Target, an SDR family oxidoreductase: MTGSTGRVAIITGSESGIGRAIAVALAEQGCDVGITWYRDEAAGQATAEEVRSLGRRAEVRHLDLTRLPQAADVVDELAESLGGVDVLVNDAGTGHVTPLLDLDLATWRTVLATDLDGAFLCLQRAARRMVAAGRGGRIVNITSVHEHQPRVGAAAYCAAKGGLGLLTRVAAIELAEHGITVNAVAPGEIATPMTGQEDEDPTGPGHERPGVPLRRPGDAREVAAVVAFLASAAAGYVTGASWAVDGGMLQMGPMAGSHLDSDDWRRP

Starting nanobody binder, numbered sequentially along its chain: QVQLQESGGGLVQAGGSLRLSCAASGSLSSFRAVGWYRQAPGKQREFVAISVKSRSSYAGSVKGRFTISRDNAKNTVYLQMNSLEPEDTAVYYCNVNSDDKTYWGQGTQVTVSA

This is the structural model for those sequences.
Amino acid sequence: MTGSTGRVAIITGSESGIGRAIAVALAEQGCDVGITWYRDEAAGQATAEEVRSLGRRAEVRHLDLTRLPQAADVVDELAESLGGVDVLVNDAGTGHVTPLLDLDLATWRTVLATDLDGAFLCLQRAARRMVAAGRGGRIVNITSVHEHQPRVGAAAYCAAKGGLGLLTRVAAIELAEHGITVNAVAPGEIATPMTGQEDEDPTGPGHERPGVPLRRPGDAREVAAVVAFLASAAAGYVTGASWAVDGGMLQMGPMAGSHLDSDDWRRP
Amino acid sequence: QVQLQESGGGLVQAGGSLRLSCAASGSLSSFRAVGWYRQAPGKQREFVAISVKSRSSYAGSVKGRFTISRDNAKNTVYLQMNSLEPEDTAVYYCNVNSDDKTYWGQGTQVTVSA
């Protein structure tokens, strides 16, 4: 009998990395998945085919969040193709590192458009559809530890992610009456599989991480597991939260221990 | 670094067939996806076919006429192209995808004459 009524999840920025891992994790939970790509269509098609290999439907669209507001139409297009939207994950984004005094307005605007304005518009489009459908929903915004803590050279990124964190909290309050939860997941350092370096030991020489208590980068699937929980029915009482997936990074600072110029801080 | 080399292109009359090959320098089983794209003169590169594990998907314009396959023992990806039309004229590129990176070949020309 046709008419599979599995949930529909849309993940922006899902051609690779964290977004890809989230797409796969939600497909494993039985979601049909909307996938977007920005720079690498072949990667987006690969993510879609991975979802299909799990027995779910996948649809692929190009998304350029600097072309707003029209770029947010992608949410409506994917929802129409897949028969709705029950989960939205905002993961599309970009970073930029330059000293504050050298940061030009065009770059500032590009980061804010992609990481904040685009996420807002995609959230709004998905939420309107969730409200109209009357079945509740789940919205998860992928922020960063830099939602909460600064990074030298990342002024626009930190502004965008901080704004997205507070937008998450506003949306959580406003959408609760509709059975929609809205949460942030704030990744720390996550390993990006780099060609020619996937086999290196992340804890070996040259990979020291004194600012990460677990002494390693996270895996994209570790972030995806938290997102999948927040997207599940079991998480229905969690809203307005920002959950760090960061190996303890947000807890570090001068008062975390002594001897901050080496790993000696780990010992009294 | 993965190297890909396509072969098997050429000139064929409409209705004919060609089989493209793409030899990979690394193990095909280590990639999440293998695929084919094409680019006609003056147009953007467009999706043709993709294979993940035992599944394959195709662009609508080639579905039923083209078949992607692979031979992991030979580290080679194939594209069997049947019932060729003049609109299939393009440079065909194979690709493989390893997590966050897609590797491309240099392309092989396919020309379909009326």

Nothing was measured in a lab, and every structure and outcome here is a computed prediction.

## Round 1

With S57I+N97S, predicted binding was far poorer than for the starting design. Binder Ser57 in CDR2 had hydrogen-bonded to target Glu49, and Asn97 in CDR3 had grazed target Ala43 and Ala46. The variant had no reliable pose. Isoleucine cannot replace a hydroxyl's hydrogen bond, which may have mattered. The starting design remained the running best.

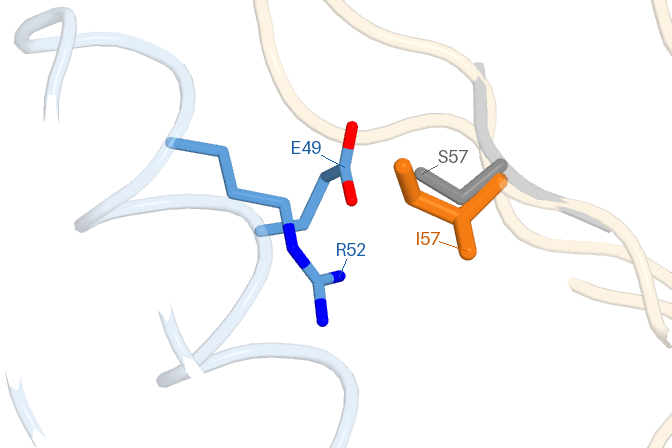
S57I laid onto the earlier pose near target Glu49 and Arg52, with the old side chain gray, the new one orange and target residues blue. Here and below, any dashes link polar atoms that lie close in one sampled model; only those that persist from model to model count as bonds in the text.

## Round 2

S30R+D100S helped predicted binding. In CDR1, Ser30 had made no lasting contact, whereas Arg30 lay against target Glu198 and Asp199, an acidic loop that plausibly suited a long, positive side chain.

In CDR3, Asp100 had touched target Ser16 and hydrogen-bonded to the Gly17 backbone. Ser100 only brushed Ser16, Thr192 and Pro193, and binder Asp99 lost its contact with Pro193. The arginine looked the likelier source of the gain, though it was not tested alone. This variant became the running best.

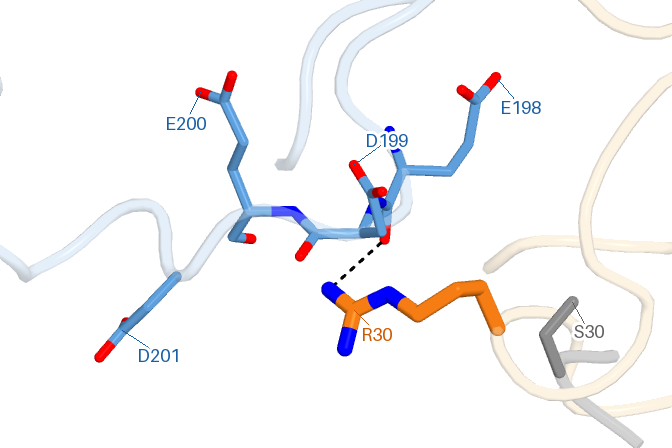
S30R beside target Glu198, Asp199, Glu200 and Asp201.

## Round 3

The R30E+S57D+D99N variant was expected to bind much more weakly than the running best. Glu30 lost the arginine's hold on the target's acidic loop. Asp57 formed a salt bridge with target Arg52, but put a negative charge beside Glu49, where serine had made a hydrogen bond.

Binder Asp99 had formed a salt bridge with target Arg20, touched Ser16 and hydrogen-bonded to the Gly17 backbone. Neutral Asn99 rested against Glu198 instead. Each substitution plausibly worsened the charge match, and none was kept.

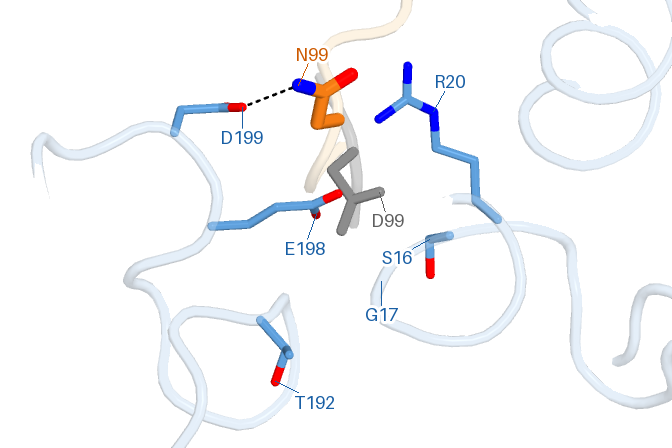
D99N among target Ser16, Gly17, Arg20 and Glu198.

## Round 4

Following S57V+N97W, the complex showed severely impaired predicted binding, with no dependable pose. Valine removed the hydroxyl that had bonded to target Glu49. Tryptophan may also have been too large for the spot where Asn97 met the target helix at Ala43. Both were dropped.

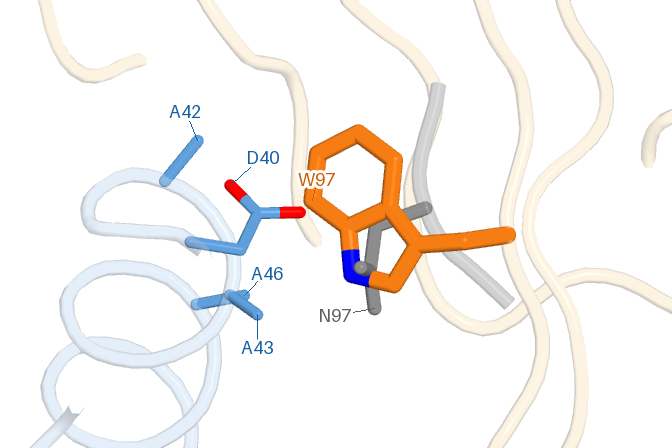
N97W near target Asp40, Ala42, Ala43 and Ala46.

## Round 5

With R30S+S57Q, binding was predicted to be poorer. Ser30 only skimmed target Glu198 and Asp199, where arginine had packed. Gln57 lost serine's hydrogen bond and just grazed target Glu49 and Arg52, suggesting that polarity was not enough without the right length. The running best stood.

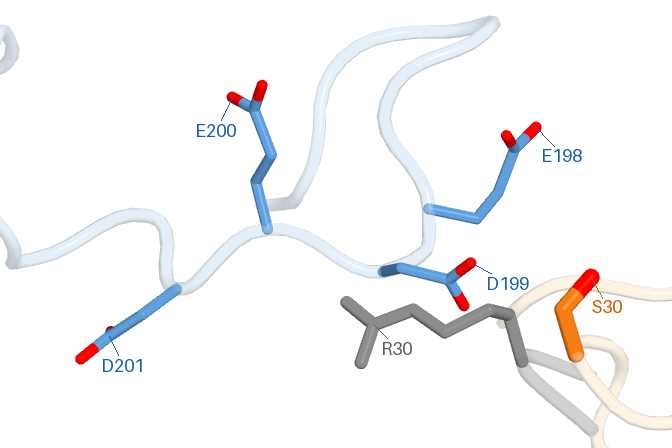
R30S beside target Glu198 and Asp199.

## Round 6

R32G+S57G hurt predicted binding badly. Binder Arg32 in CDR1 had hydrogen-bonded to target Thr47 and the backbones of Glu15 and Ala43, and formed a salt bridge with Glu50. It had also packed against Ala46 and, despite their like charges, Arg20.

Glycine could supply neither that network nor the bond from Ser57 to Glu49, and it may have loosened both binder loops. No trustworthy pose emerged, and the pair was discarded.

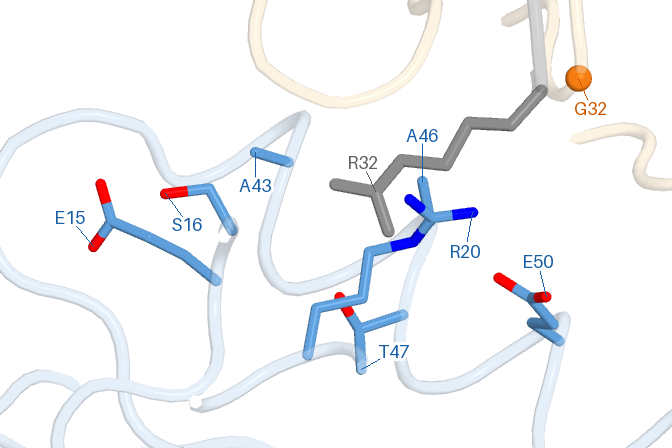
R32G among target Glu15, Arg20, Ala43, Thr47 and Glu50.

## Round 7

The V52Y+S57K variant was expected to bind far more weakly. Binder Val52 in CDR2 had sat against target Glu49 and Glu50, where a tyrosine ring may not have fitted. Lysine offered a charge complementary to Glu49, but is much longer than serine. With no reliable pose, these explanations stayed tentative, and neither substitution was kept.

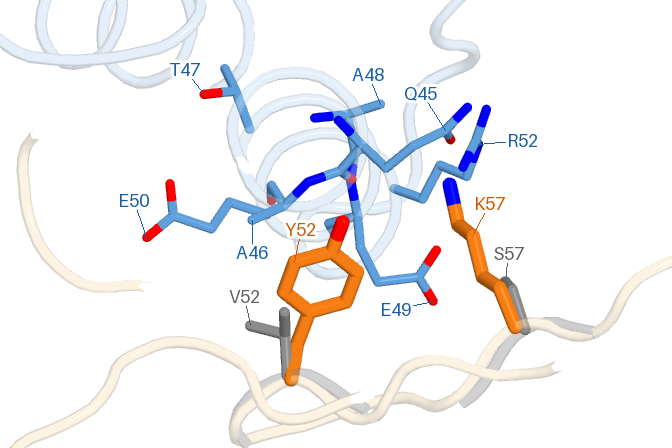
V52Y+S57K laid onto the earlier pose near target Glu49, Glu50 and Arg52.

## Round 8

Following R32V+S56H+S100A, predicted binding fell sharply and the pose became uncertain. Binder Ser56 had only brushed target Glu49, and Ser100 had been similarly peripheral. The likeliest cost was therefore the loss of Arg32, whose salt bridge and hydrogen bonds valine could not reproduce. The running best was unchanged.

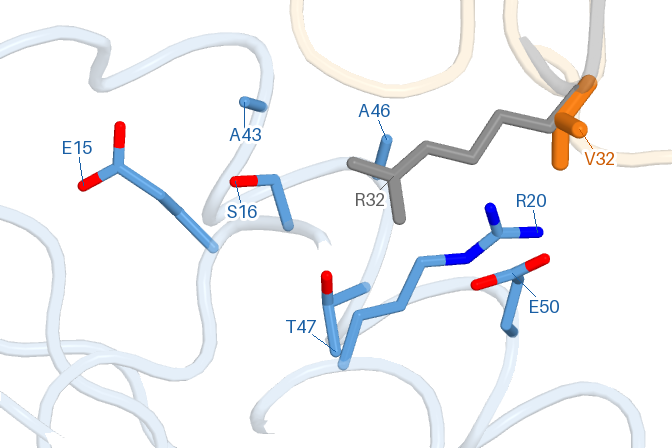
R32V laid onto the earlier pose among target Glu15, Arg20, Ala43, Thr47 and Glu50.

## Round 9

With R30S+N97H, binding was likely to be far poorer, and no convincing pose was found. Serine again withdrew the binder's positive charge from target Glu198 and Asp199. The drop exceeded that in round 5, which shared R30S, hinting that a histidine ring fitted poorly against target Ala43. Neither was carried forward.

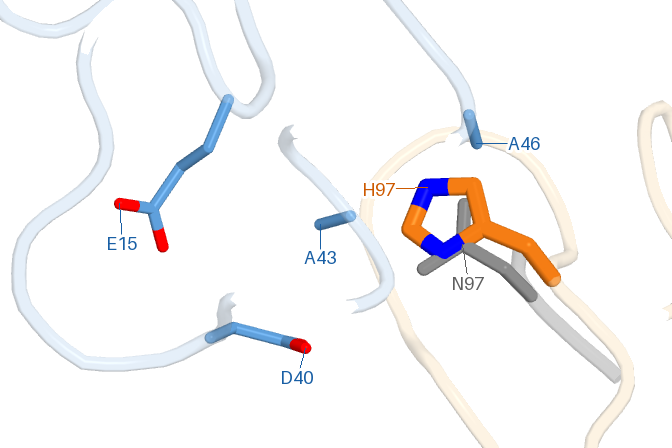
N97H near target Asp40, Ala43 and Ala46.

## Round 10

R30V+A33E greatly harmed predicted binding, leaving no dependable pose. Valine lacked arginine's reach and charge for the target's acidic loop. Binder Ala33 in CDR1 had rested on target Ala46, a close nonpolar contact that probably had little room for a charged glutamate. Both were set aside.

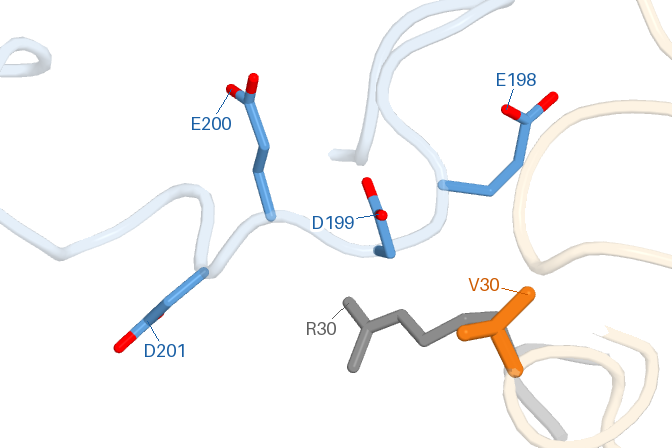
R30V laid onto the earlier pose beside target Glu198 and Asp199.

## Round 11

The V52T+T102I+Y103F variant was expected to bind much less tightly. In CDR3, Thr102 had hydrogen-bonded to target Asp40 and touched Ala42, while Tyr103 had hydrogen-bonded to Glu198. Their replacements removed both hydroxyls, and Thr52 added one where valine had packed against target Glu49 and Glu50. The lost bonds offered a plausible explanation, but there was no reliable pose to check. All three were dropped.

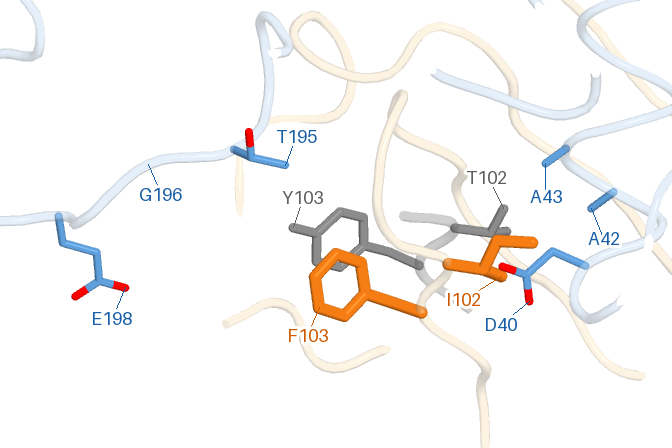
T102I+Y103F near target Asp40, Ala42, Thr195 and Glu198.

## Round 12

Following R55L+N97V, the complex showed improved predicted binding. In CDR2, Leu55 kept arginine's packing against target Glu49, Arg52 and Ser53, but gave up the salt bridge to Glu49. Val97 touched target Ala42, Ala43 and Ala46, where asparagine had packed only on Ala43. A compact hydrophobic side chain seemed well matched to this alanine patch.

Elsewhere, binder Phe47 met target Gln45, the Ser57 backbone bonded to Glu49, and Asp99 shifted from Ser16 to Pro193. Binder Arg30 lost contact with Glu198, as did Arg32 with Ala46. The gain could not be assigned to either substitution alone, and both entered the running best.

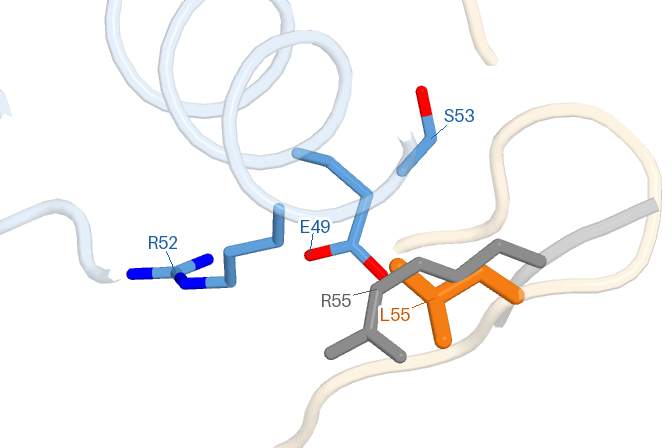
R55L beside target Glu49, Arg52 and Ser53.

## Round 13

With L55Y+T102V+Y103R, predicted binding was poorer. Tyr55 kept leucine's contacts with target Glu49 and Ser53 but lost Arg52. Val102 touched target Asp40 and Ala42 without threonine's hydrogen bond. Arg103 found no steady partner, whereas tyrosine had packed on target Thr195 and bonded to Glu198, so a positive charge near this loop was not automatically useful.

Binder Arg32 gained packing on Ala46 and Glu50, and Asp99 bonded to the Gly17 backbone. However, hydrogen bonds from the binder's Ser57 backbone to Glu49 and from Ser100 to Thr195 disappeared. The losses apparently outweighed the gains, and the round 12 design stayed.

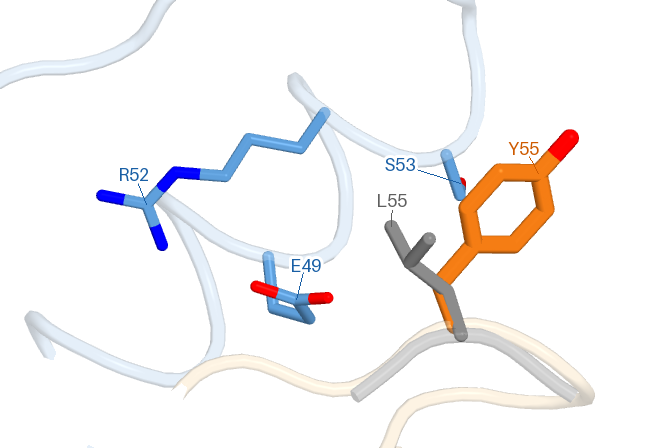
L55Y beside target Glu49, Arg52 and Ser53.

## Round 14

S54E+L55S+S98T helped predicted binding. Binder position 54 made no steady contact as either serine or glutamate. Ser55 gave up leucine's contact with target Arg52, but still touched Glu49 and Ser53 and added a hydrogen bond to Glu49.

In CDR3, Thr98 only grazed target Glu198, to which Ser98 had hydrogen-bonded, and the binder's Ser57 backbone lost its bond to Glu49. The new bond from Ser55 may have helped, but the contacts did not clearly explain the gain. All three substitutions were kept.

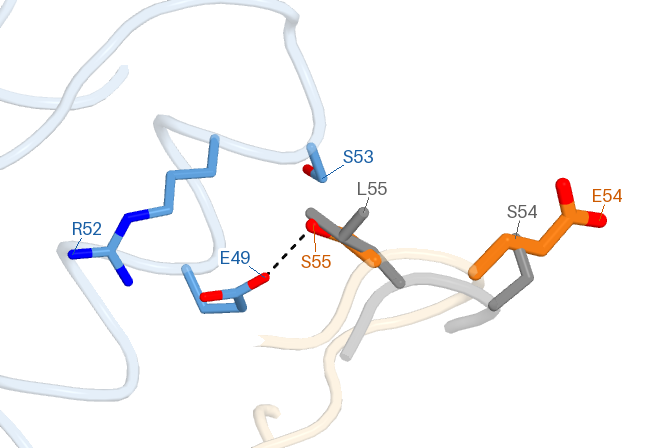
L55S+S54E near target Glu49, Arg52 and Ser53.

## The overall best design

The round 14 design carried S30R+S54E+R55S+N97V+S98T+D100S relative to the start. It was predicted to bind far better than the starting nanobody, and its interface was modelled with confidence.

Final sequence: QVQLQESGGGLVQAGGSLRLSCAASGSLSRFRAVGWYRQAPGKQREFVAISVKESSSYAGSVKGRFTISRDNAKNTVYLQMNSLEPEDTAVYYCNVVTDSKTYWGQGTQVTVSA

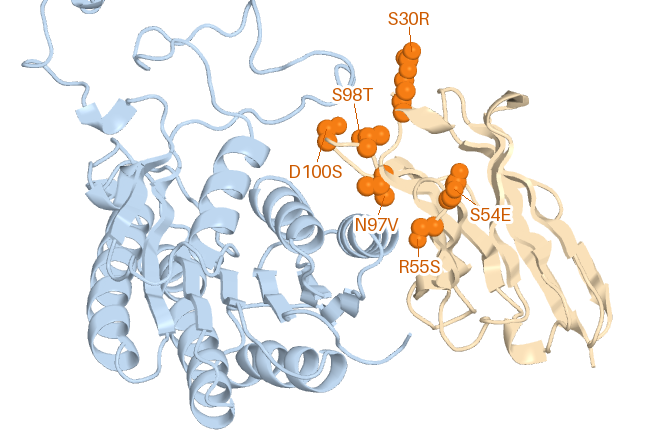
The final complex, with the target pale blue, the binder pale orange and side chains that differ from the start as orange spheres.

## What the predictions favored

Along the target helix from Glu41 to Ser53, the predictions favored close packing. Binder Ala33 and Val97 covered the alanine patch, with Ile50 and Val52 alongside and framework Tyr37, Phe47 and Trp104 around them. Variants with rings at binder positions 52 or 97, or glutamate at 33, fared much worse.

Around target Glu49, they favored small hydrogen-bonding residues. Binder Ser55, Ser57 and the Ser56 backbone all bonded to it in the final design, and Ser57 also bonded to Arg52. Every variant replacing Ser57 lost ground, whereas position 55 was more tolerant.

They also favored well-placed charges: binder Arg32 with target Glu50 and its surrounding hydrogen bonds, Arg30 with target Asp199, and Asp99 with target Arg20. In CDR3, the hydroxyl of Thr102 served target Asp40, while Ser100 and Lys101 met the target loop at Met194, Thr195 and Glu198.

The changes to avoid were those that removed these charges or the hydroxyls at 57 and 102, crowded the helix, or put acidic side chains directly against the target's acidic residues. Because substitutions always came in groups, each preference for a single position remained an inference.